Target, phosphoribosyl-ATP pyrophosphatase from Sinorhizobium medicae: MTEFTLSDLEKIVATRARAAPEESWTAKLVAAGQKKAAKKLGEEAVETVIAAIGDDRKNLVDESADLLYHLMVVLNIAAIPLQDVMSELARRTSQSGLQEKANRQNP

Starting binder, a nanobody of 117 residues: QVQLVESGGGLVQSGDSLRLSCTASGRTFDILLTGWYRQAPGKRRELVADISRLGSTDYADSVKGRFTISRDNTKDTVYLQMNSLKPEDTAVYYCNAVLKLGWEFYWGKGTQVTVSS

Predicted structure:
Amino acid sequence: MTEFTLSDLEKIVATRARAAPEESWTAKLVAAGQKKAAKKLGEEAVETVIAAIGDDRKNLVDESADLLYHLMVVLNIAAIPLQDVMSELARRTSQSGLQEKANRQNP
Amino acid sequence: QVQLVESGGGLVQSGDSLRLSCTASGRTFDILLTGWYRQAPGKRRELVADISRLGSTDYADSVKGRFTISRDNTKDTVYLQMNSLKPEDTAVYYCNAVLKLGWEFYWGKGTQVTVSS
């Protein structure tokens, strides 16, 4: 099975952003600008919260997918590569890993 | 799949009003955004107005203050109230829906609006 990654999604967003705005949701958001794209991201975040609170596992997966997609659109408009976000996450989780390792050596 | 059926178009005089309706069927729970586009002869299809699942609306500058988009979730229907119509509003009006999972556009067949001077 080929795994689908956030890097794959970034490429899809970049490709769709170049389409005609009347033919592509992504291109429509890009043409509308960052304020409107960010508003849509916020709406999807609200939908994700509602799904989480309602303990609706399938809907939470669906809303999380929409949230990630719209985040990638916002990053695309800002010309921020996904790699910058992943590098920051890696930095933060490396610090947590070192703390966890130190704790395990404490009998 | 989503199917979109428009109604309410016609021939009217400058200054008149019309109300367009777009009724959706099929996977309507998956609709992220519904809206109206229009295409005049020789022009590209352009956004008129749209409305999100949470009720947020957006309008083209050329129709702000004259057109109002609204939704009735009990009927899966979106309305475009068009007031103070001008000859420049003459176009085929298309209902459009964007579905969450595919993020691709679905279109109705269109309804003609003609505004005579």
């Amino acid at each position: 099975m080929t795994e689908f990654t956030l890097s794959d999604l970034e490429k899809i967003v970049a490709t769709r952003a170049r389409a005609a705005p009347e033919e592509s949701w992504t291109a429509k958001l890009v043409a509308a600008g960052q304020k409107k794209a960010a508003k849509k991201l916020g709406e999807e975040a609200v939908e994700t919260v509602i799904a989480a609170i309602g303990d609706d596992r399938k809907n939470l997966v669906d809303e999380s997918a929409d949230l990630l997609y719209h985040l990638m659109v916002v990053l695309n408009i800002a010309a921020i590569p996904l790699q910058d976000v992943m590098s920051e996450l890696a930095r933060r989780t490396s610090q947590s890993g070192l703390q966890e390792k130190a704790n395990r050596q404490n009998p | 799949q989503v199917q979109l059926v428009e109604s309410g178009g016609g021939l009217v005089q400058s200054g008149d009003s019309l109300r367009l309706s777009c009724t959706a069927s099929g996977r309507t729970f998956d609709i992220l955004l519904t809206g109206w586009y229009r295409q005049a002869p020789g022009k590209r299809r352009e956004l008129v107005a749209d409305i999100s699942r949470l009720g947020s609306t957006d309008y083209a500058d050329s129709v702000k203050g004259r057109f109002t988009i609204s939704r009735d979730n009990t009927k899966d229907t979106v309305y475009l109230q068009m007031n103070s119509l001008k000859p420049e509003d003459t176009a085929v009006y298309y209902c459009n829906a964007v579905l969450k999972l595919g993020w691709e556009f679905y279109w109705g067949k269109g309804t003609q609006v003609t505004v005579s001077s």

The site is mostly helical. Trp25, Tyr69 and His70 offer rings to pack against, while Lys28, Lys36, Lys39 and Lys40 supply positive charge. Glu43, Glu47, Asp62, Glu63 and Asp66 supply negative charge, and a loop runs from Ala20 to Ser24. Numbering is sequential along each chain and follows no antibody scheme.

Every structure and binding outcome here is computed rather than measured. Each trial is made on, and compared with, the working design: the best sequence so far.

## Trial 1: D50P

The binder's Asp50, in CDR2, forms a salt bridge with target Lys28. The D50P variant looks like a worse binder in the prediction and is dropped. It yields no reliable pose, so its contacts are unknown. Proline removes the charge and constrains the backbone, and either could be responsible.

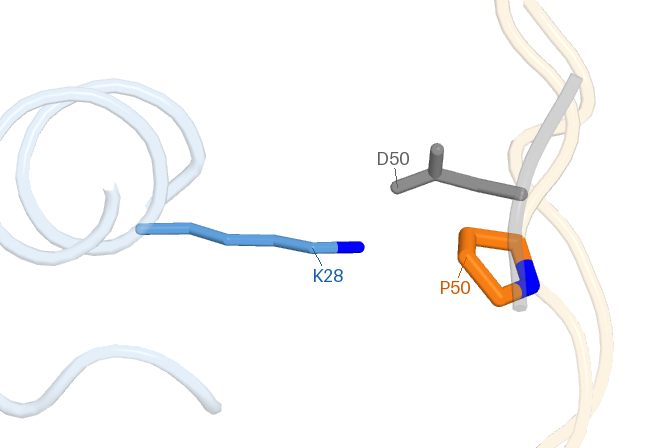
D50P beside target Lys28, with the old side chain in gray, the new one in orange and target residues in blue. Dashes in these pictures mark polar contacts in a single prediction; only those that persist from model to model count as bonds in the text.

## Trial 2: L54V

Leu54, also in CDR2, packs against target Glu43. The predicted effect of L54V is weaker binding, so leucine stays. The variant cannot be placed with confidence. Valine is shorter and branches closer to the backbone, which may spoil the fit.

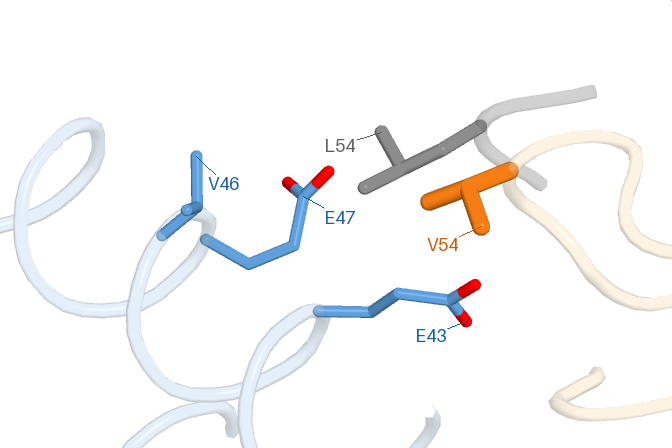
L54V with target Glu43, Val46 and Glu47.

## Trial 3: S52D

Ser52 in CDR2 hydrogen-bonds to target Glu43. Taken on its own, S52D is predicted to disfavor binding and is not kept. No dependable pose emerges, but exchanging a hydroxyl donor for a carboxylate beside a glutamate plausibly turns attraction into repulsion.

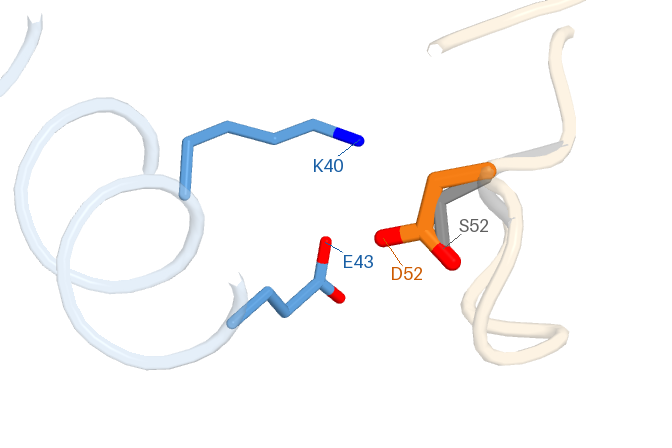
S52D, laid onto the earlier design's pose, with target Lys40 and Glu43.

## Trial 4: L54I/E104A

Leu54 rests on target Glu43, while Glu104 in CDR3 has no consistent partner on the target. Once L54I/E104A is in the sequence, affinity is expected to be lower, and both replacements are discarded. The pose is again uncertain. Isoleucine shares valine's early branching, but the loss cannot be assigned to either replacement.

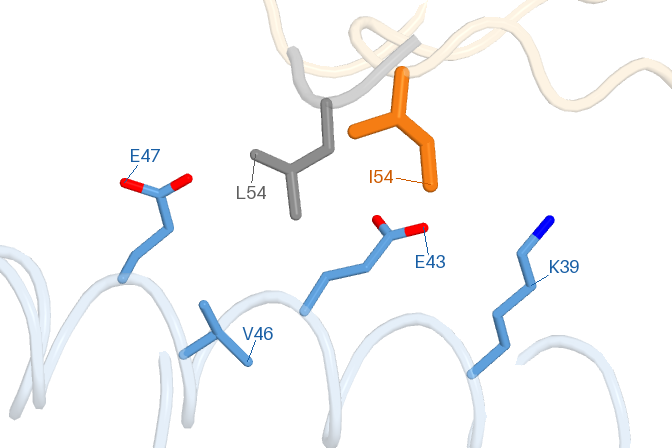
L54I with target Lys39, Glu43, Val46 and Glu47.

## Trial 5: W103I

Trp103 in CDR3 packs against target Trp25, Asp66 and Tyr69, and hydrogen-bonds to Asp66. Our model suggests that W103I hinders recognition of the target, so tryptophan remains. There is no trustworthy pose to inspect. Isoleucine probably cannot stand in for the broad indole ring, and it has no side-chain donor.

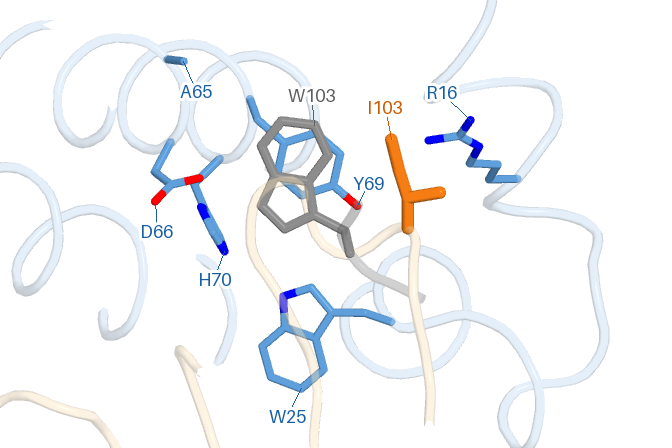
W103I with target residues including Trp25, Asp66, Tyr69 and His70.

## Trial 6: L101R

Leu101 in CDR3 lies against target Asp62. The computed verdict on L101R is beneficial, and the variant becomes the working design.

Arg101 sits near a like charge, target Lys58, while the backbone of binder Gly102 gains a hydrogen bond to target Arg16. The arginine's own contacts do not explain the gain. General attraction to the acidic patch around target Asp62 is one possibility.

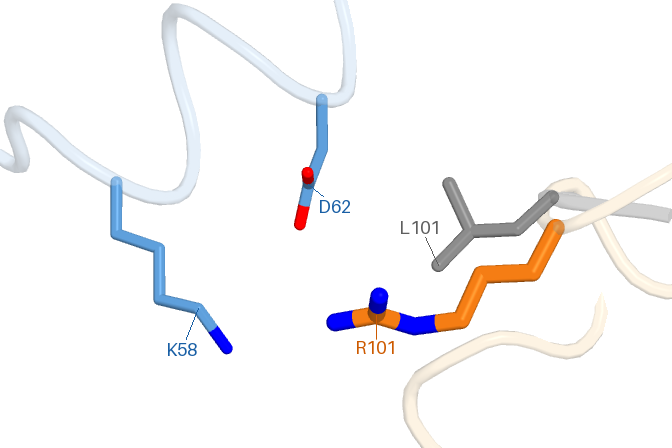
L101R with target Lys58 and Asp62.

## Trial 7: L32M/L33E

Leu32 and Leu33, in CDR1, both pack on target Trp25. The L32M/L33E variant looks like a better binder in the model, and both replacements join the working design.

Both new residues still touch Trp25. Met32 also reaches target Lys40, and Glu33 forms salt bridges with target Lys28 and Lys36. Binder Asp50 gains a bridge to Lys36, and Trp103 meets target His70. Three binder-to-target links disappear: Tyr37 to Lys28, Arg53 to Glu47 and Gly102 to Arg16. Better charge pairing with the lysines may outweigh these losses, though this trial cannot divide the credit between the replacements.

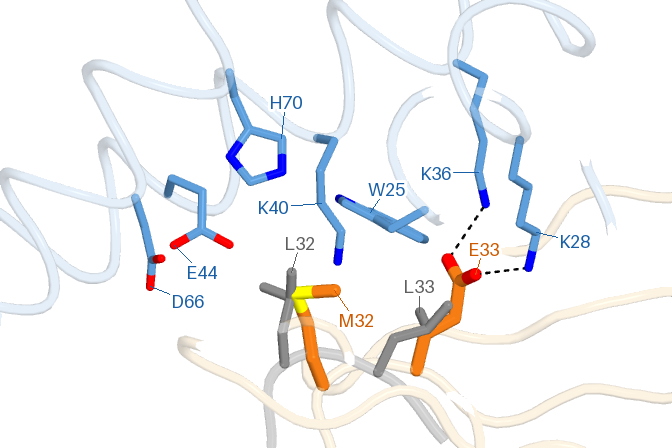
L32M/L33E with target residues including Trp25, Lys28, Lys36 and Lys40.

## Trial 8: S56K

Ser56 in CDR2 now only grazes target Lys39 and Glu43. The modelled effect of S56K is weaker binding, and serine is retained.

Lys56 packs on Glu43 without forming a salt bridge, while binder Lys100 gains one with target Asp66. These contacts do not account for the decline. A long, positive side chain may be unwelcome so near target Lys39.

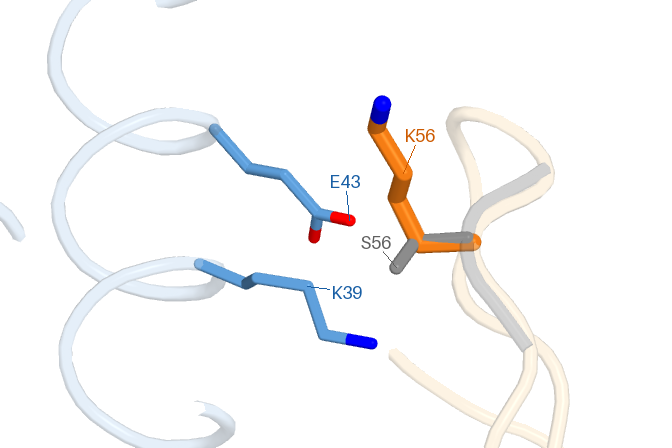
S56K with target Lys39 and Glu43.

## Trial 9: E33Y

The binder's Glu33 packs on target Trp25 and bridges to Lys28 and Lys36. Taken on its own, E33Y is predicted to disfavor binding strongly, so glutamate stays.

Tyr33 packs on Trp25 and Lys40 and hydrogen-bonds to Glu43, while binder Met32 spreads onto target Glu44, Asp66 and His70. However, both bridges from position 33 vanish, as does the one from binder Asp50 to Lys36. Binder Ser52 and Leu54 also lose their hold on Glu43. Extra packing apparently cannot repay the lost charge pairing and the disturbance to CDR2.

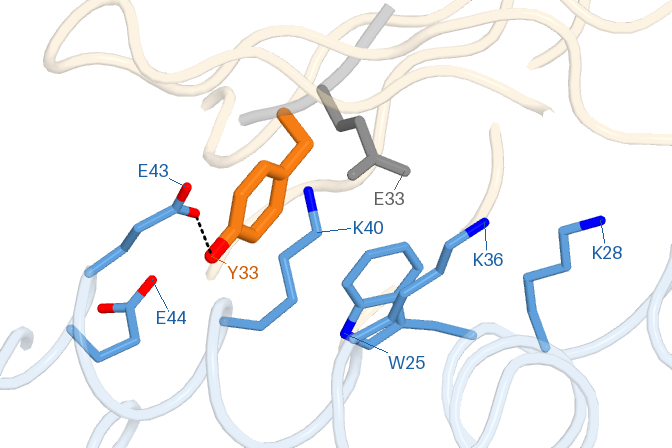
E33Y with target residues including Trp25, Lys28, Lys36, Lys40 and Glu43.

## Trial 10: R101N

The binder's Arg101 makes only glancing contact with target Asp62. Once R101N is in the sequence, affinity is expected to be much lower, and the variant is set aside.

Asn101 brushes target Asp62 and Asp66, and binder Trp103 loses its packing on target His70. So small a change in contacts hardly explains so large a drop. A long, positive side chain may help near this acidic patch even without a steady salt bridge.

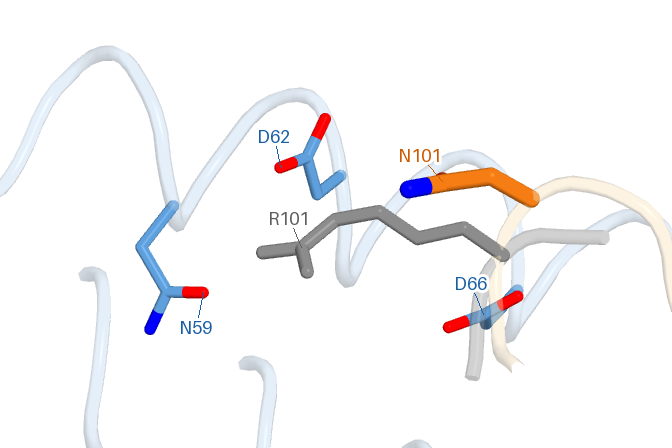
R101N with target Asn59, Asp62 and Asp66.

## Trial 11: E33Q/R101I

Binder Glu33 touches target Trp25 and pairs with Lys28 and Lys36, while Arg101 skims target Asp62. Our model suggests that E33Q/R101I hinders recognition, and neither replacement is kept.

Gln33 retains Trp25 and hydrogen-bonds to Lys40 but forms no salt bridges, and Ile101 has no lasting contact. Binder Met32 and Leu54 gain contacts, whereas Asp50 loses target Lys36 and Trp103 loses target Trp25 and His70. Removing two complementary charges is a plausible cause, but their effects cannot be separated.

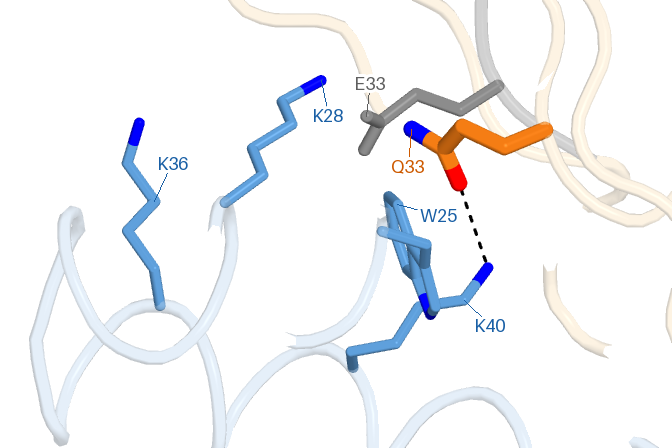
E33Q with target Trp25, Lys28, Lys36 and Lys40.

## Trial 12: D50Q

The binder's Asp50 now bridges to both Lys28 and Lys36 of the target. The computed verdict on D50Q is strongly detrimental, so aspartate remains.

Gln50 manages only a hydrogen bond to Lys28. New binder-to-target links from Tyr37 to Lys28, Arg53 to Glu47 and Lys100 to Asp66 do not compensate. Since proline also fares poorly here, the negative charge itself probably matters.

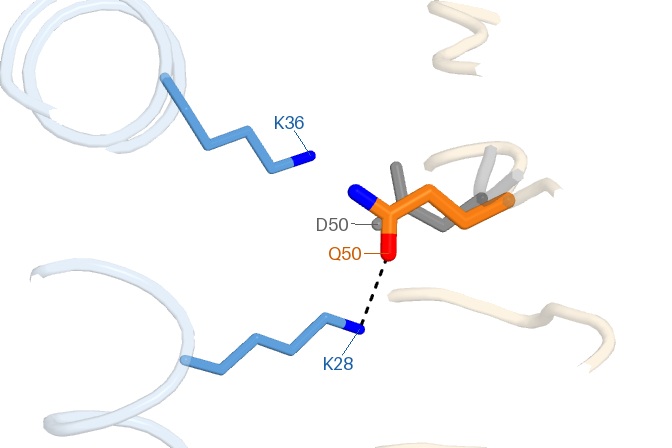
D50Q with target Lys28 and Lys36.

## Trial 13: L54A

At this stage, binder Leu54 packs on target Glu43 and Val46. The L54A variant looks like a worse binder in the prediction and is dropped.

Ala54 keeps Glu43 but no longer reaches Val46, although binder Lys100 gains a bridge to target Asp66. Alongside the valine and isoleucine variants, this suggests that leucine's reach and shape matter more than hydrophobicity alone.

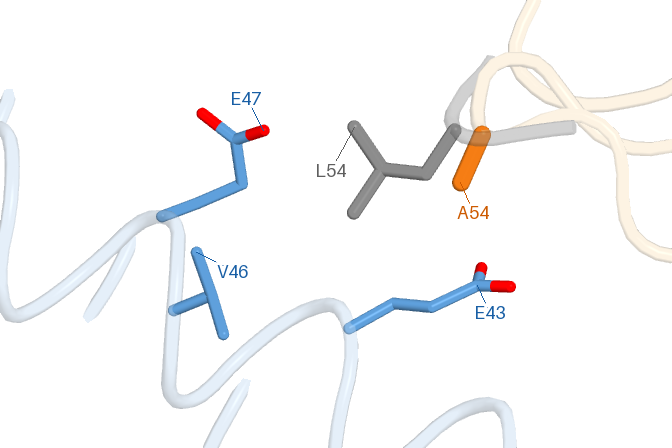
L54A with target Glu43, Val46 and Glu47.

## Trial 14: D58F

The binder's Asp58, in CDR2, packs on target Lys36 and forms salt bridges with Lys36 and Lys39. The predicted effect of D58F is stronger binding, and it enters the working design.

Phe58 gives up the bridges and packs on target Ala32 and Lys36. Elsewhere, binder Arg101 gains a hydrogen bond to target Asn59 and bridges to Glu63 and Asp66. A lysine has a hydrocarbon stem as well as a charged tip. Covering that stem may be worth more here than another charge pair, since binder Glu33 and Asp50 already serve Lys36. The closer engagement of CDR3 may also contribute.

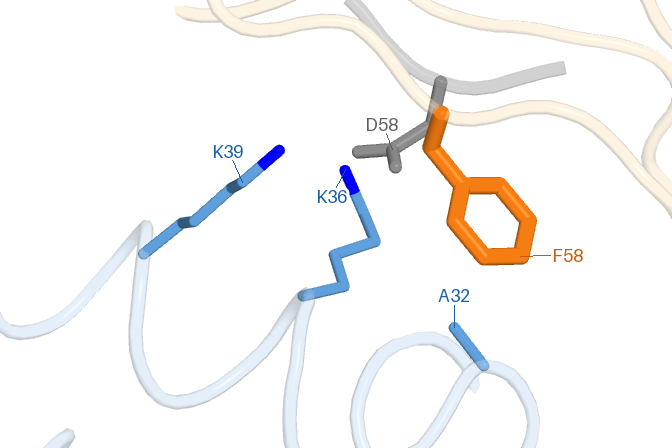
D58F with target Ala32, Lys36 and Lys39.

## Trial 15: S52G/S56G

Binder Ser52 hydrogen-bonds to target Glu43, and Ser56 lightly touches Lys39 and Glu43. Taken together, S52G/S56G is predicted to disfavor binding, so both serines stay.

Gly52 only grazes target Lys40, and Gly56 only grazes Glu43, while binder Phe105 gains packing on target Lys28. The missing hydrogen bond or a more flexible CDR2 could explain the loss, and neither glycine can be singled out.

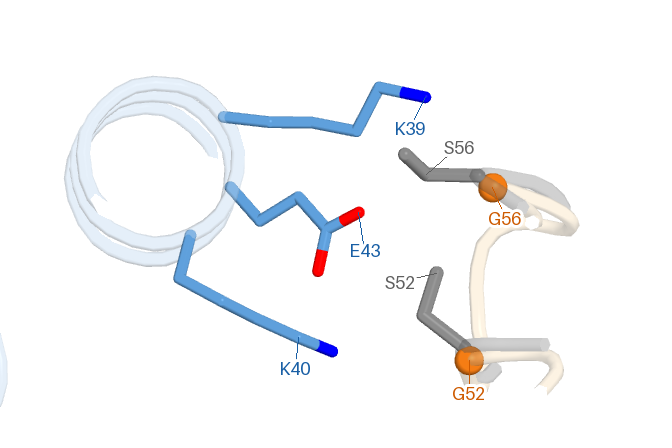
S52G/S56G with target Lys39, Lys40 and Glu43.

## Trial 16: F29S

Phe29 in CDR1 has no consistent contact with the target. With F29S in the sequence, predicted affinity is about the same, and the working design keeps phenylalanine. Ser29 finds no partner either, which fits a position outside the interface.

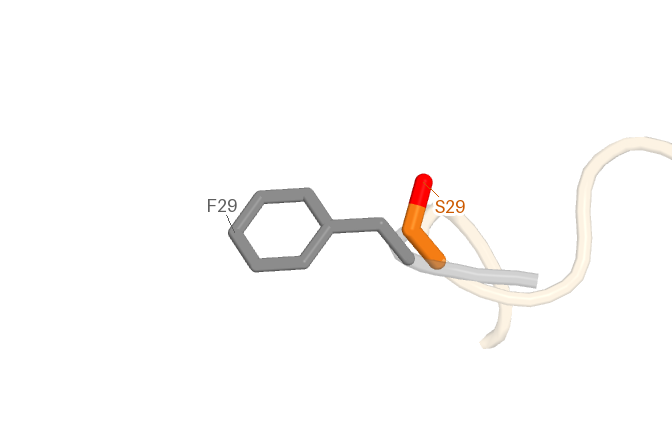
F29S, with no target residue close enough to be drawn.

## Trial 17: S52Y/T57E

Binder Ser52 hydrogen-bonds to target Glu43, while Thr57, also in CDR2, just reaches target Lys39. Our model suggests that S52Y/T57E hinders recognition, and the pair is not adopted.

Tyr52 packs on target Lys40 and Glu43 and hydrogen-bonds to Lys40 instead of Glu43. Glu57 still only brushes Lys39, and binder Phe105 gains packing on target Lys28. Losing the bond to Glu43 would fit the other variants at position 52, but T57E may share responsibility.

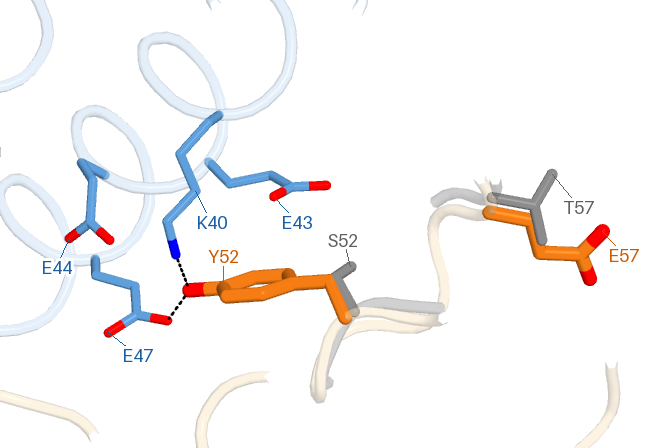
S52Y/T57E with target Lys40, Glu43, Glu44 and Glu47.

## The final design

The best design overall comes from trial 14 and carries L32M/L33E/D58F/L101R. It is predicted to bind far better than the starting nanobody, and its interface is modelled with confidence.

Final sequence: QVQLVESGGGLVQSGDSLRLSCTASGRTFDIMETGWYRQAPGKRRELVADISRLGSTFYADSVKGRFTISRDNTKDTVYLQMNSLKPEDTAVYYCNAVLKRGWEFYWGKGTQVTVSS

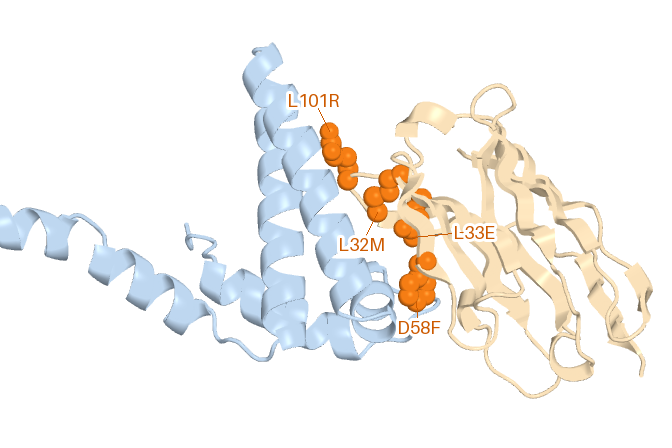
The whole final complex, with the target in pale blue, the binder in pale orange and side chains that differ from the start as orange spheres.

## What this target wants

The predictions favor matching each charged patch with its opposite. Binder positions 33 and 50 want acidic side chains facing target Lys28 and Lys36. Position 101 does best with arginine, which in the final model engages target Asn59, Asp62, Glu63 and Asp66.

They also favor broad packing around target Trp25, supplied by binder Met32, Glu33, Val98, Trp103 and Phe105. Trp103 extends to target Tyr69 and His70, and its large ring appears important. Phe105 covers target Glu22 to Ser24, and the framework adds Tyr37 and Arg44 at Glu22 and Leu47 at Lys28. Of these packing and framework residues, Val98, Phe105, Tyr37, Arg44 and Leu47 are untested by replacement.

In CDR2, the model prefers a small hydrogen-bond donor at 52 and leucine at 54, both against target Glu43. At 58 it prefers an aromatic ring on target Ala32 and Lys36, even at the cost of salt bridges.

The predictions argue against neutralizing binder positions 33, 50 or 101, shrinking Leu54 or Trp103, and placing an acid at 52 or a lysine at 56.